The target is an L,D-TPase catalytic domain-containing protein from the PVC group.

Target sequence: MELVTAQNQLKTNMVLKVGDRLKVLKAPFSIEVSKGSNELVVRLDGRFFKRYPVATGKDNKTPMGTFVVTDRIKEPTWWKDNKPIAYGHPDNILGTRWLAIKATGNTPDVKGYGIHGTWDNASIGTAASAGCVRMRNPDVEEVFTLIPIGTAVTITE

Starting minibinder sequence: QDYSWLRGASRSALKYLIMNVAANSKETLDEIRRAMAEAAAEAAKGGSKKSKKKIKKLMKKIERLMKDLQKNMELLAEMFSQLQAQ

A model of the two together, with the target as the first chain:
Amino acid sequence: MELVTAQNQLKTNMVLKVGDRLKVLKAPFSIEVSKGSNELVVRLDGRFFKRYPVATGKDNKTPMGTFVVTDRIKEPTWWKDNKPIAYGHPDNILGTRWLAIKATGNTPDVKGYGIHGTWDNASIGTAASAGCVRMRNPDVEEVFTLIPIGTAVTITE
Amino acid sequence: QDYSWLRGASRSALKYLIMNVAANSKETLDEIRRAMAEAAAEAAKGGSKKSKKKIKKLMKKIERLMKDLQKNMELLAEMFSQLQAQ
């Protein structure tokens, strides 16, 4: 059995050679965000795995559609108006982890969105952010540990 | 940590997760090594106030990274245990 990566399809897929056949091993997790309920659901092999309360964008600012995780950053620097705000600074709003997302398929290509932690736990469960998905720091740390680059994210009402 | 959520994972999902968490753990270990090397280099410069403050920040960073690594190693051990049981 040989591992072969399918570079032209999906970054997270693994391709295994078993004899003279190729098998595609898909990434096991997907993420669903509900703006209406302010929840993030992680699915494992298509089935419910775990649910987390989140904050989503005020005034419907969190875009709906399909996305993919493109980057994962511990203790992120927050770039506000092209100026860096270091992790640990009181003004850094990103909490302990950042998961960048990028639109896929027919979803309009919007930039600067992600899933991140927070020091403002009171906002969780509400539509209080500028557009990103906020999670409590322990919750985003768990998701960060499990979720590779290339994981599908679907954001709905 | 409660890892009961792993009991339903398929063998292929567990193998994928093990590879992913192992890669993350290697990155964390490399971060610890770099931070330790930086702290040692800073200590070799002498005991300026600025240098002592930087060393203190590096030691706190190392402490957080060690805790992250420990959590990852516990998760890896549980995933291997679940894989062996299947």

All structures and outcomes described here were computed, and none was measured.

The first variant combined p.Tyr16Phe, p.Asn24Glu and p.Phe80Tyr in the binder and was predicted to be deleterious. In the parent sequence, Tyr16 on helix 1 lay against target Met14, Ala27, Pro28 and Pro148, while binder Asn24 hydrogen-bonded to target Arg72 and the Thr145 backbone. Binder Phe80 had no consistent contact. The variant could not be placed reliably on the target, and no single substitution could be blamed.

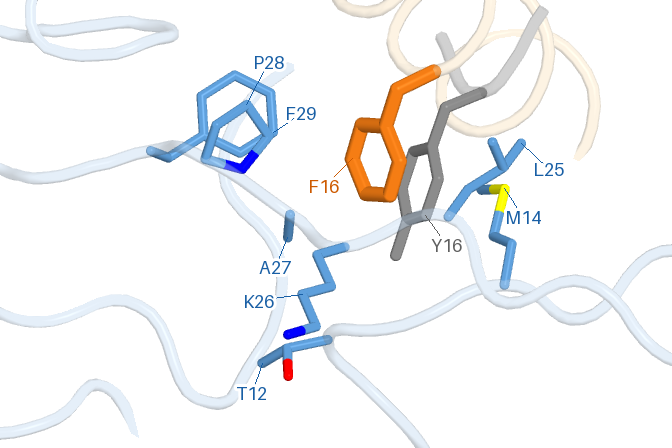
The p.Tyr16Phe substitution, with the old side chain gray, the new one orange, and target residues including Met14, Pro28 and Phe29 blue. These views use one predicted model apiece and draw its polar contacts as dashes; the text goes by what most predictions agree on, which may be fewer bonds.

Together, p.Ala9Asp, p.Tyr16Trp and p.Val21Asn were far inferior by the score. Binder Ala9, in a loop, had only grazed target Leu44 and Arg47, as binder Val21 had grazed target Thr145. The bulkier ring or the added polarity may have fitted poorly, but there was no trustworthy pose to show which.

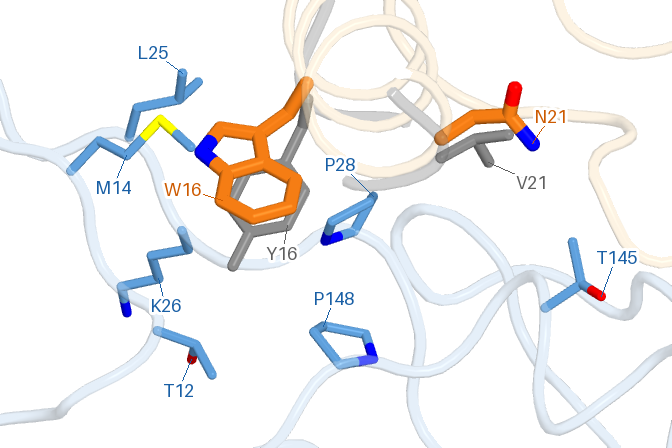
The p.Tyr16Trp and p.Val21Asn substitutions overlaid on the parent pose, near target Met14, Pro28, Thr145 and Pro148.

The substitution p.Ala13Glu was predicted to improve binding. On helix 1, alanine had rested against target Leu44. Glutamate kept that contact and added a salt bridge to target Arg47, so it probably suited a site with both a hydrophobic surface and a positive charge. The binder also shifted, bringing its Tyr16 against target Phe29 and Leu44. This variant became the parent sequence.

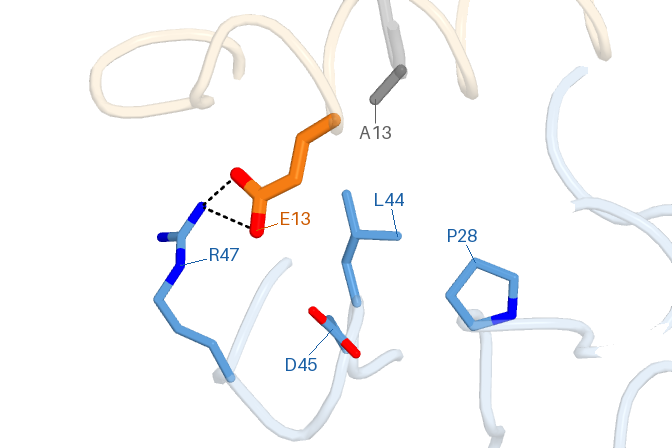
The p.Ala13Glu substitution beside target Leu44, Asp45 and Arg47.

One helical turn along, p.Leu17Ile was expected to enhance affinity greatly. Leucine had touched target Phe29 and Phe49, and isoleucine reached Leu44 as well. As the pose adjusted, binder Tyr16 gained a hydrogen bond to the target Phe29 backbone, while contacts with target Leu3 and Gln7 disappeared. The two side chains are the same size, which suggests that the β-branched shape fitted this hydrophobic patch better. Ile17 was carried forward with Glu13.

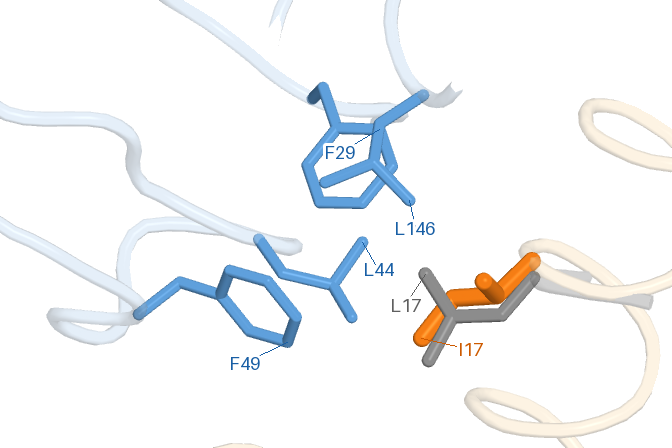
The p.Leu17Ile substitution among target Phe29, Leu44, Phe49 and Leu146.

On helix 2, p.Met79Leu was predicted to be neutral. Neither side chain made lasting contact with the target, which probably explains why the exchange mattered so little. It was not kept.

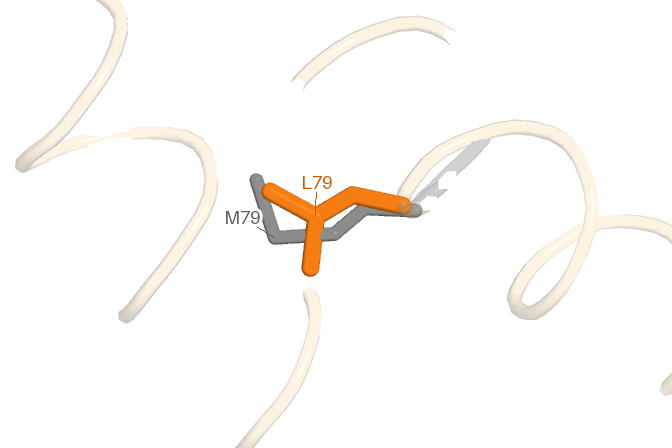
The p.Met79Leu substitution, with the old binder overlaid on the new pose and no target residue near enough to draw.

Tried alone, p.Tyr16Phe was about level with the parent sequence by the score. Tyrosine had sat against target Pro28, Phe29 and Leu44 and bonded to the Phe29 backbone. With phenylalanine the binder took a different pose, and the ring met target Phe49, Glu142 and Leu146. The tie therefore did not show that the hydroxyl was dispensable in the original arrangement. Tyr16 stayed.

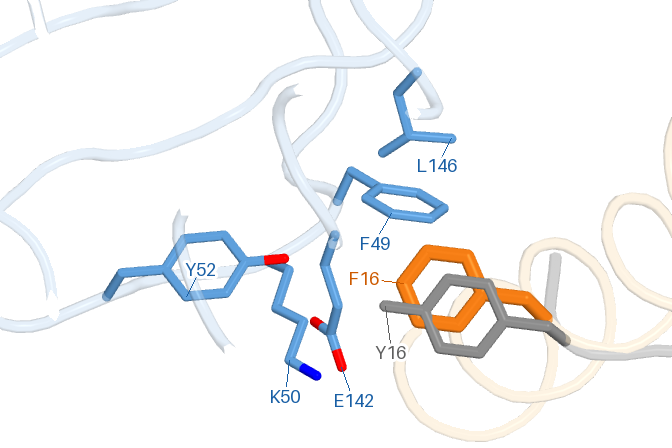
The p.Tyr16Phe substitution near target Phe49, Glu142 and Leu146, with the old binder overlaid on the new pose.

A variant carrying p.Trp5Gln, p.Arg64Asn and p.Asn72Gln was predicted to impair binding. Trp5, in the binder's N-terminal loop, had covered target Phe49, Lys50 and Leu146, whereas glutamine retained only Phe49. At binder position 64, a salt bridge to target Glu75 became a hydrogen bond, and position 72 remained peripheral. Losing either the ring or the charge could have been costly, and new contacts from binder Asp2 and Tyr3 apparently did not compensate.

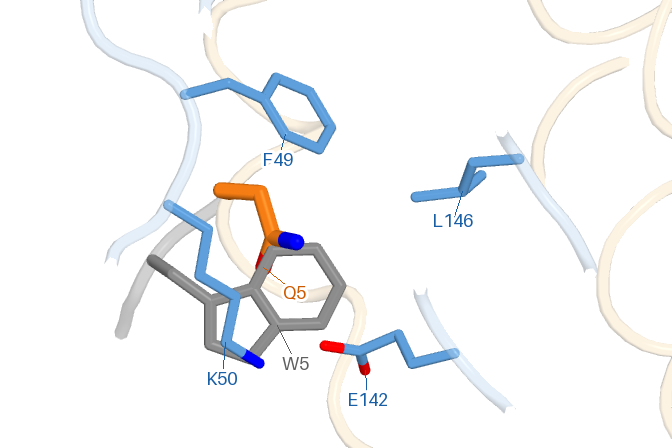
The p.Trp5Gln substitution beside target Phe49, Lys50, Glu142 and Leu146.

Combining p.Ile17Ala, p.Asn20Gln and p.Asn24Glu was predicted to be severely damaging. Alanine removed most of the side chain that had occupied the target's hydrophobic patch. The binder's Asn20 and Asn24 had bonded to the target backbone at Leu146 and Phe144, respectively, and longer residues may have spoiled that geometry. No dependable pose emerged, and the three effects could not be separated.

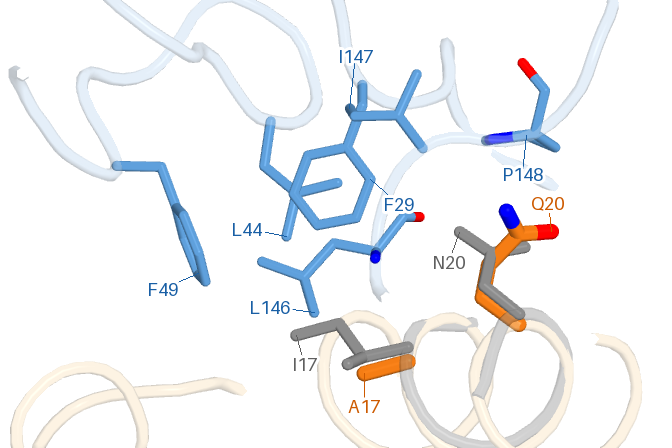
The p.Ile17Ala and p.Asn20Gln substitutions overlaid on the parent pose, near target Phe29, Leu44, Phe49 and Leu146.

With p.Thr28Gln, affinity was expected to fall. Threonine on helix 1 had hydrogen-bonded to target Lys74, while glutamine merely leaned against it. Binder Asp68 also lost its salt bridge to that lysine, suggesting that the short hydroxyl side chain better supported this polar cluster.

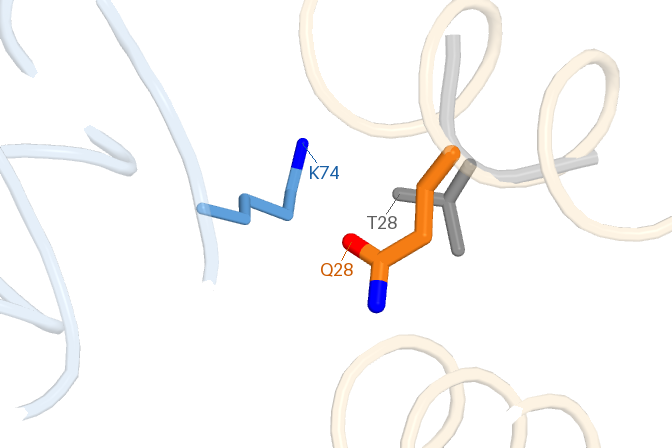
The p.Thr28Gln substitution beside target Lys74, with the old binder overlaid on the new pose.

The set p.Trp5Tyr, p.Leu29Val and p.Asn72Asp was predicted to be beneficial. Binder Tyr5 preserved the contacts with target Phe49 and Lys50 and exchanged Leu146 for Glu142, to which it also hydrogen-bonded. Binder position 29 still had no stable contact, and position 72 still only brushed target Thr145. Elsewhere, binder Asn24 gained a hydrogen bond to target Arg72, and binder Glu31 lost its salt bridge to target Lys74. A ring with a polar tip plausibly suited position 5, but no variant isolated it. All three substitutions entered the parent sequence.

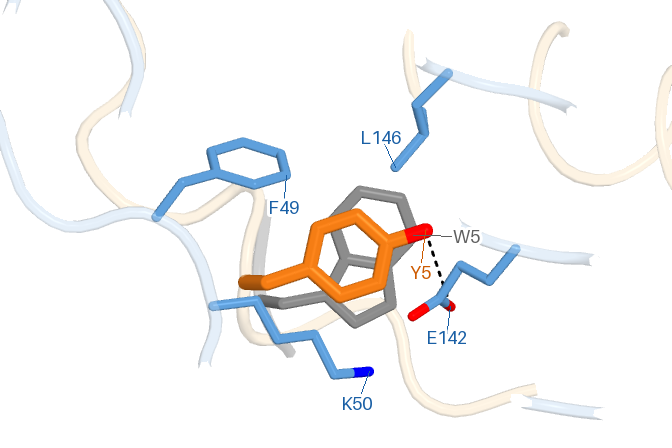
The p.Trp5Tyr substitution beside target Phe49, Lys50, Glu142 and Leu146.

The p.Asn20Tyr variant was markedly inferior by the score. Asparagine had bonded to the target Leu146 backbone while touching Pro148. Tyrosine spread across target Leu146, Ile147 and Pro148 and bonded to Arg72, but gave up the backbone bond. The binder moved, its Tyr16 no longer nestled against target Phe29 and Leu44, and its Asn24 lost target Arg72. The large ring seemingly made its contacts at its neighbours' expense.

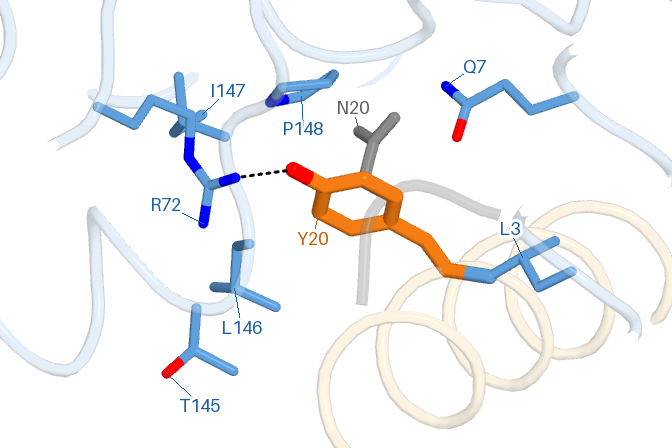
The p.Asn20Tyr substitution near target Arg72, Leu146, Ile147 and Pro148.

Next, p.Asn24Trp was predicted to be strongly deleterious. Asparagine had touched target Thr145 and bonded to Arg72. Tryptophan lay against both, reached target Pro148 and bonded to the Thr145 backbone. However, target Arg72 lost both that earlier hydrogen bond and its salt bridge with binder Glu27, and binder Tyr16 left target Leu44. Extra nonpolar surface was probably a poor replacement for the arginine's polar partners.

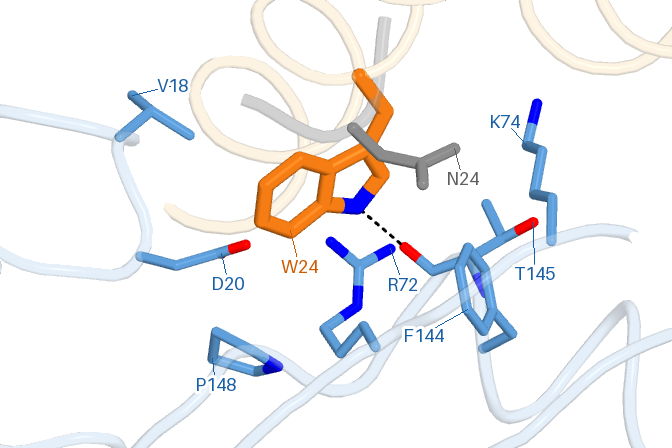
The p.Asn24Trp substitution near target Arg72, Thr145 and Pro148.

The substitution p.Asn20Glu was expected to reduce affinity sharply. Contact with target Pro148 survived, but the bond to the Leu146 backbone vanished and the pose shifted. Asparagine's amide can donate a hydrogen bond to a backbone carbonyl, which a carboxylate cannot. Tyrosine had lost the same bond, so it was likely an important anchor.

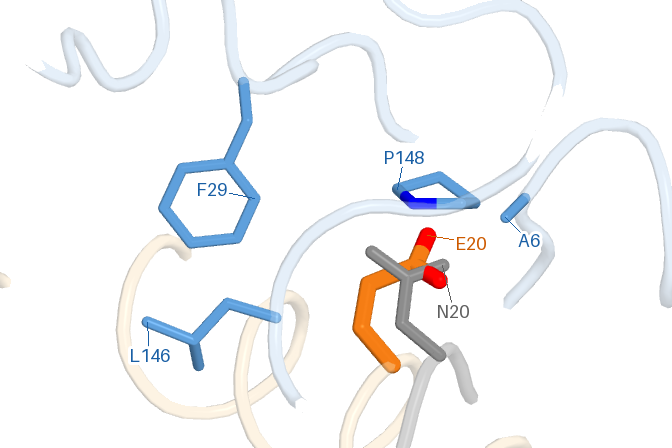
The p.Asn20Glu substitution near target Phe29, Leu146 and Pro148.

Introduced together, p.Tyr5Glu, p.Glu13Asp and p.Leu75Arg were predicted to impair binding severely. Binder Glu5 lost the ring's contacts with target Lys50 and Glu142 and scarcely reached Phe49. Binder Asp13 retained the contact with target Leu44 and the Arg47 salt bridge, and binder position 75 stayed marginal. The lost ring was the most visible change, although the pose also moved and the cause was not isolated.

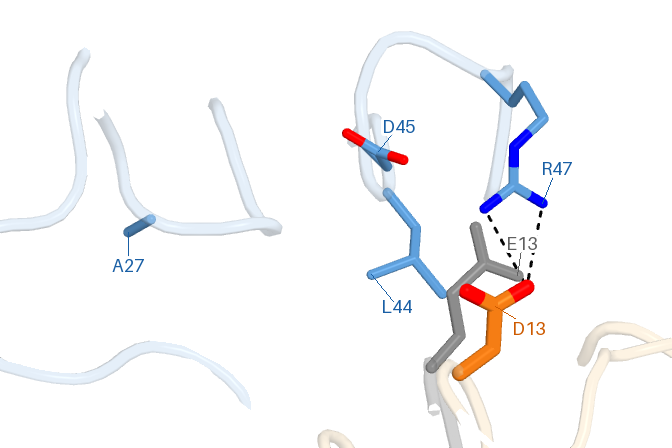
The p.Glu13Asp substitution beside target Leu44, Asp45 and Arg47.

On its own, p.Tyr16Leu was predicted to be damaging. Tyrosine had spanned target Ala27, Pro28, Phe29 and Leu44 and bonded to the Phe29 backbone, while leucine touched only Pro28. Given the neutral result with phenylalanine, an aromatic ring appeared more useful here than hydrophobicity alone.

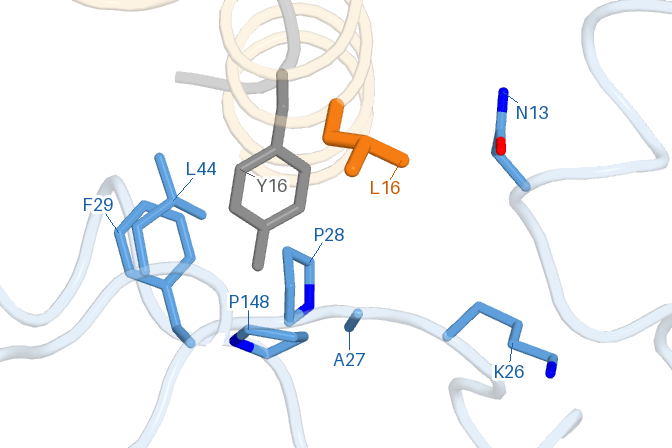
The p.Tyr16Leu substitution near target Ala27, Pro28, Phe29 and Leu44.

The helix 2 variant p.Leu75Lys was inferior by the score. Leucine had only skimmed target Thr145 and Leu146, whereas lysine formed a salt bridge with Glu142. Binder Lys71 also paired with target Glu141, but binder Asp68 lost target Lys74. These contacts did not clearly explain the result, though exposed salt bridges often contribute little.

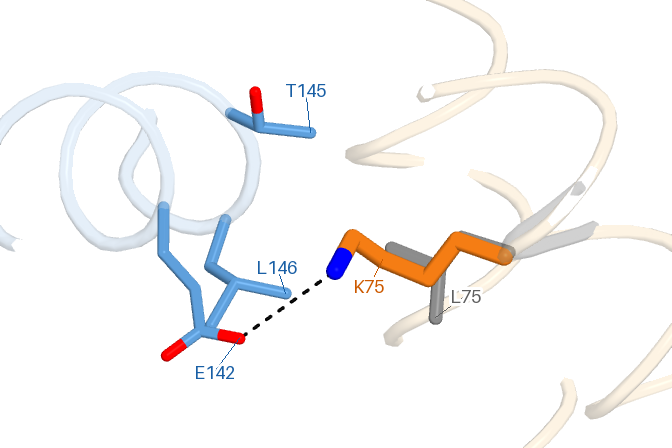
The p.Leu75Lys substitution near target Glu142, Thr145 and Leu146, with the old binder overlaid on the new pose.

The best design overall carried p.Trp5Tyr, p.Ala13Glu, p.Leu17Ile, p.Leu29Val and p.Asn72Asp. It was far superior to the start by the score, and its interface was predicted with confidence.

Final sequence: QDYSYLRGASRSELKYIIMNVAANSKETVDEIRRAMAEAAAEAAKGGSKKSKKKIKKLMKKIERLMKDLQKDMELLAEMFSQLQAQ

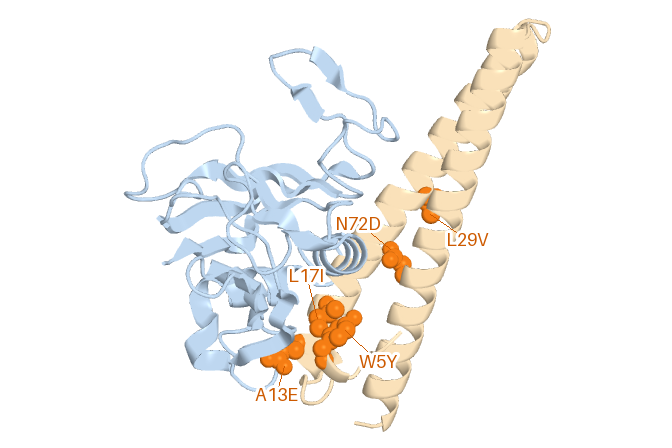
The final complex, with the target pale blue, the binder pale orange and side chains that differ from the start as orange spheres.

Against this target, the predictions favored isoleucine at binder position 17 for the target's Phe29, Leu44 and Phe49 patch, and glutamate at 13 for target Arg47. They favored an aromatic residue at binder position 16, and probably at 5, where the evidence came only from combined substitutions. Short polar residues were preferred further along the binder's first helix: Asn20 for the target Leu146 backbone, Asn24 for target Arg72 and Thr28 for target Lys74. Binder Glu27, Arg64 and Asp68 supplied salt bridges, though none was tested alone. The predictions argued against bulky rings at binder positions 20 and 24, glutamate at 20, leucine at 16, glutamine at 28 and lysine at 75, even where these made new contacts.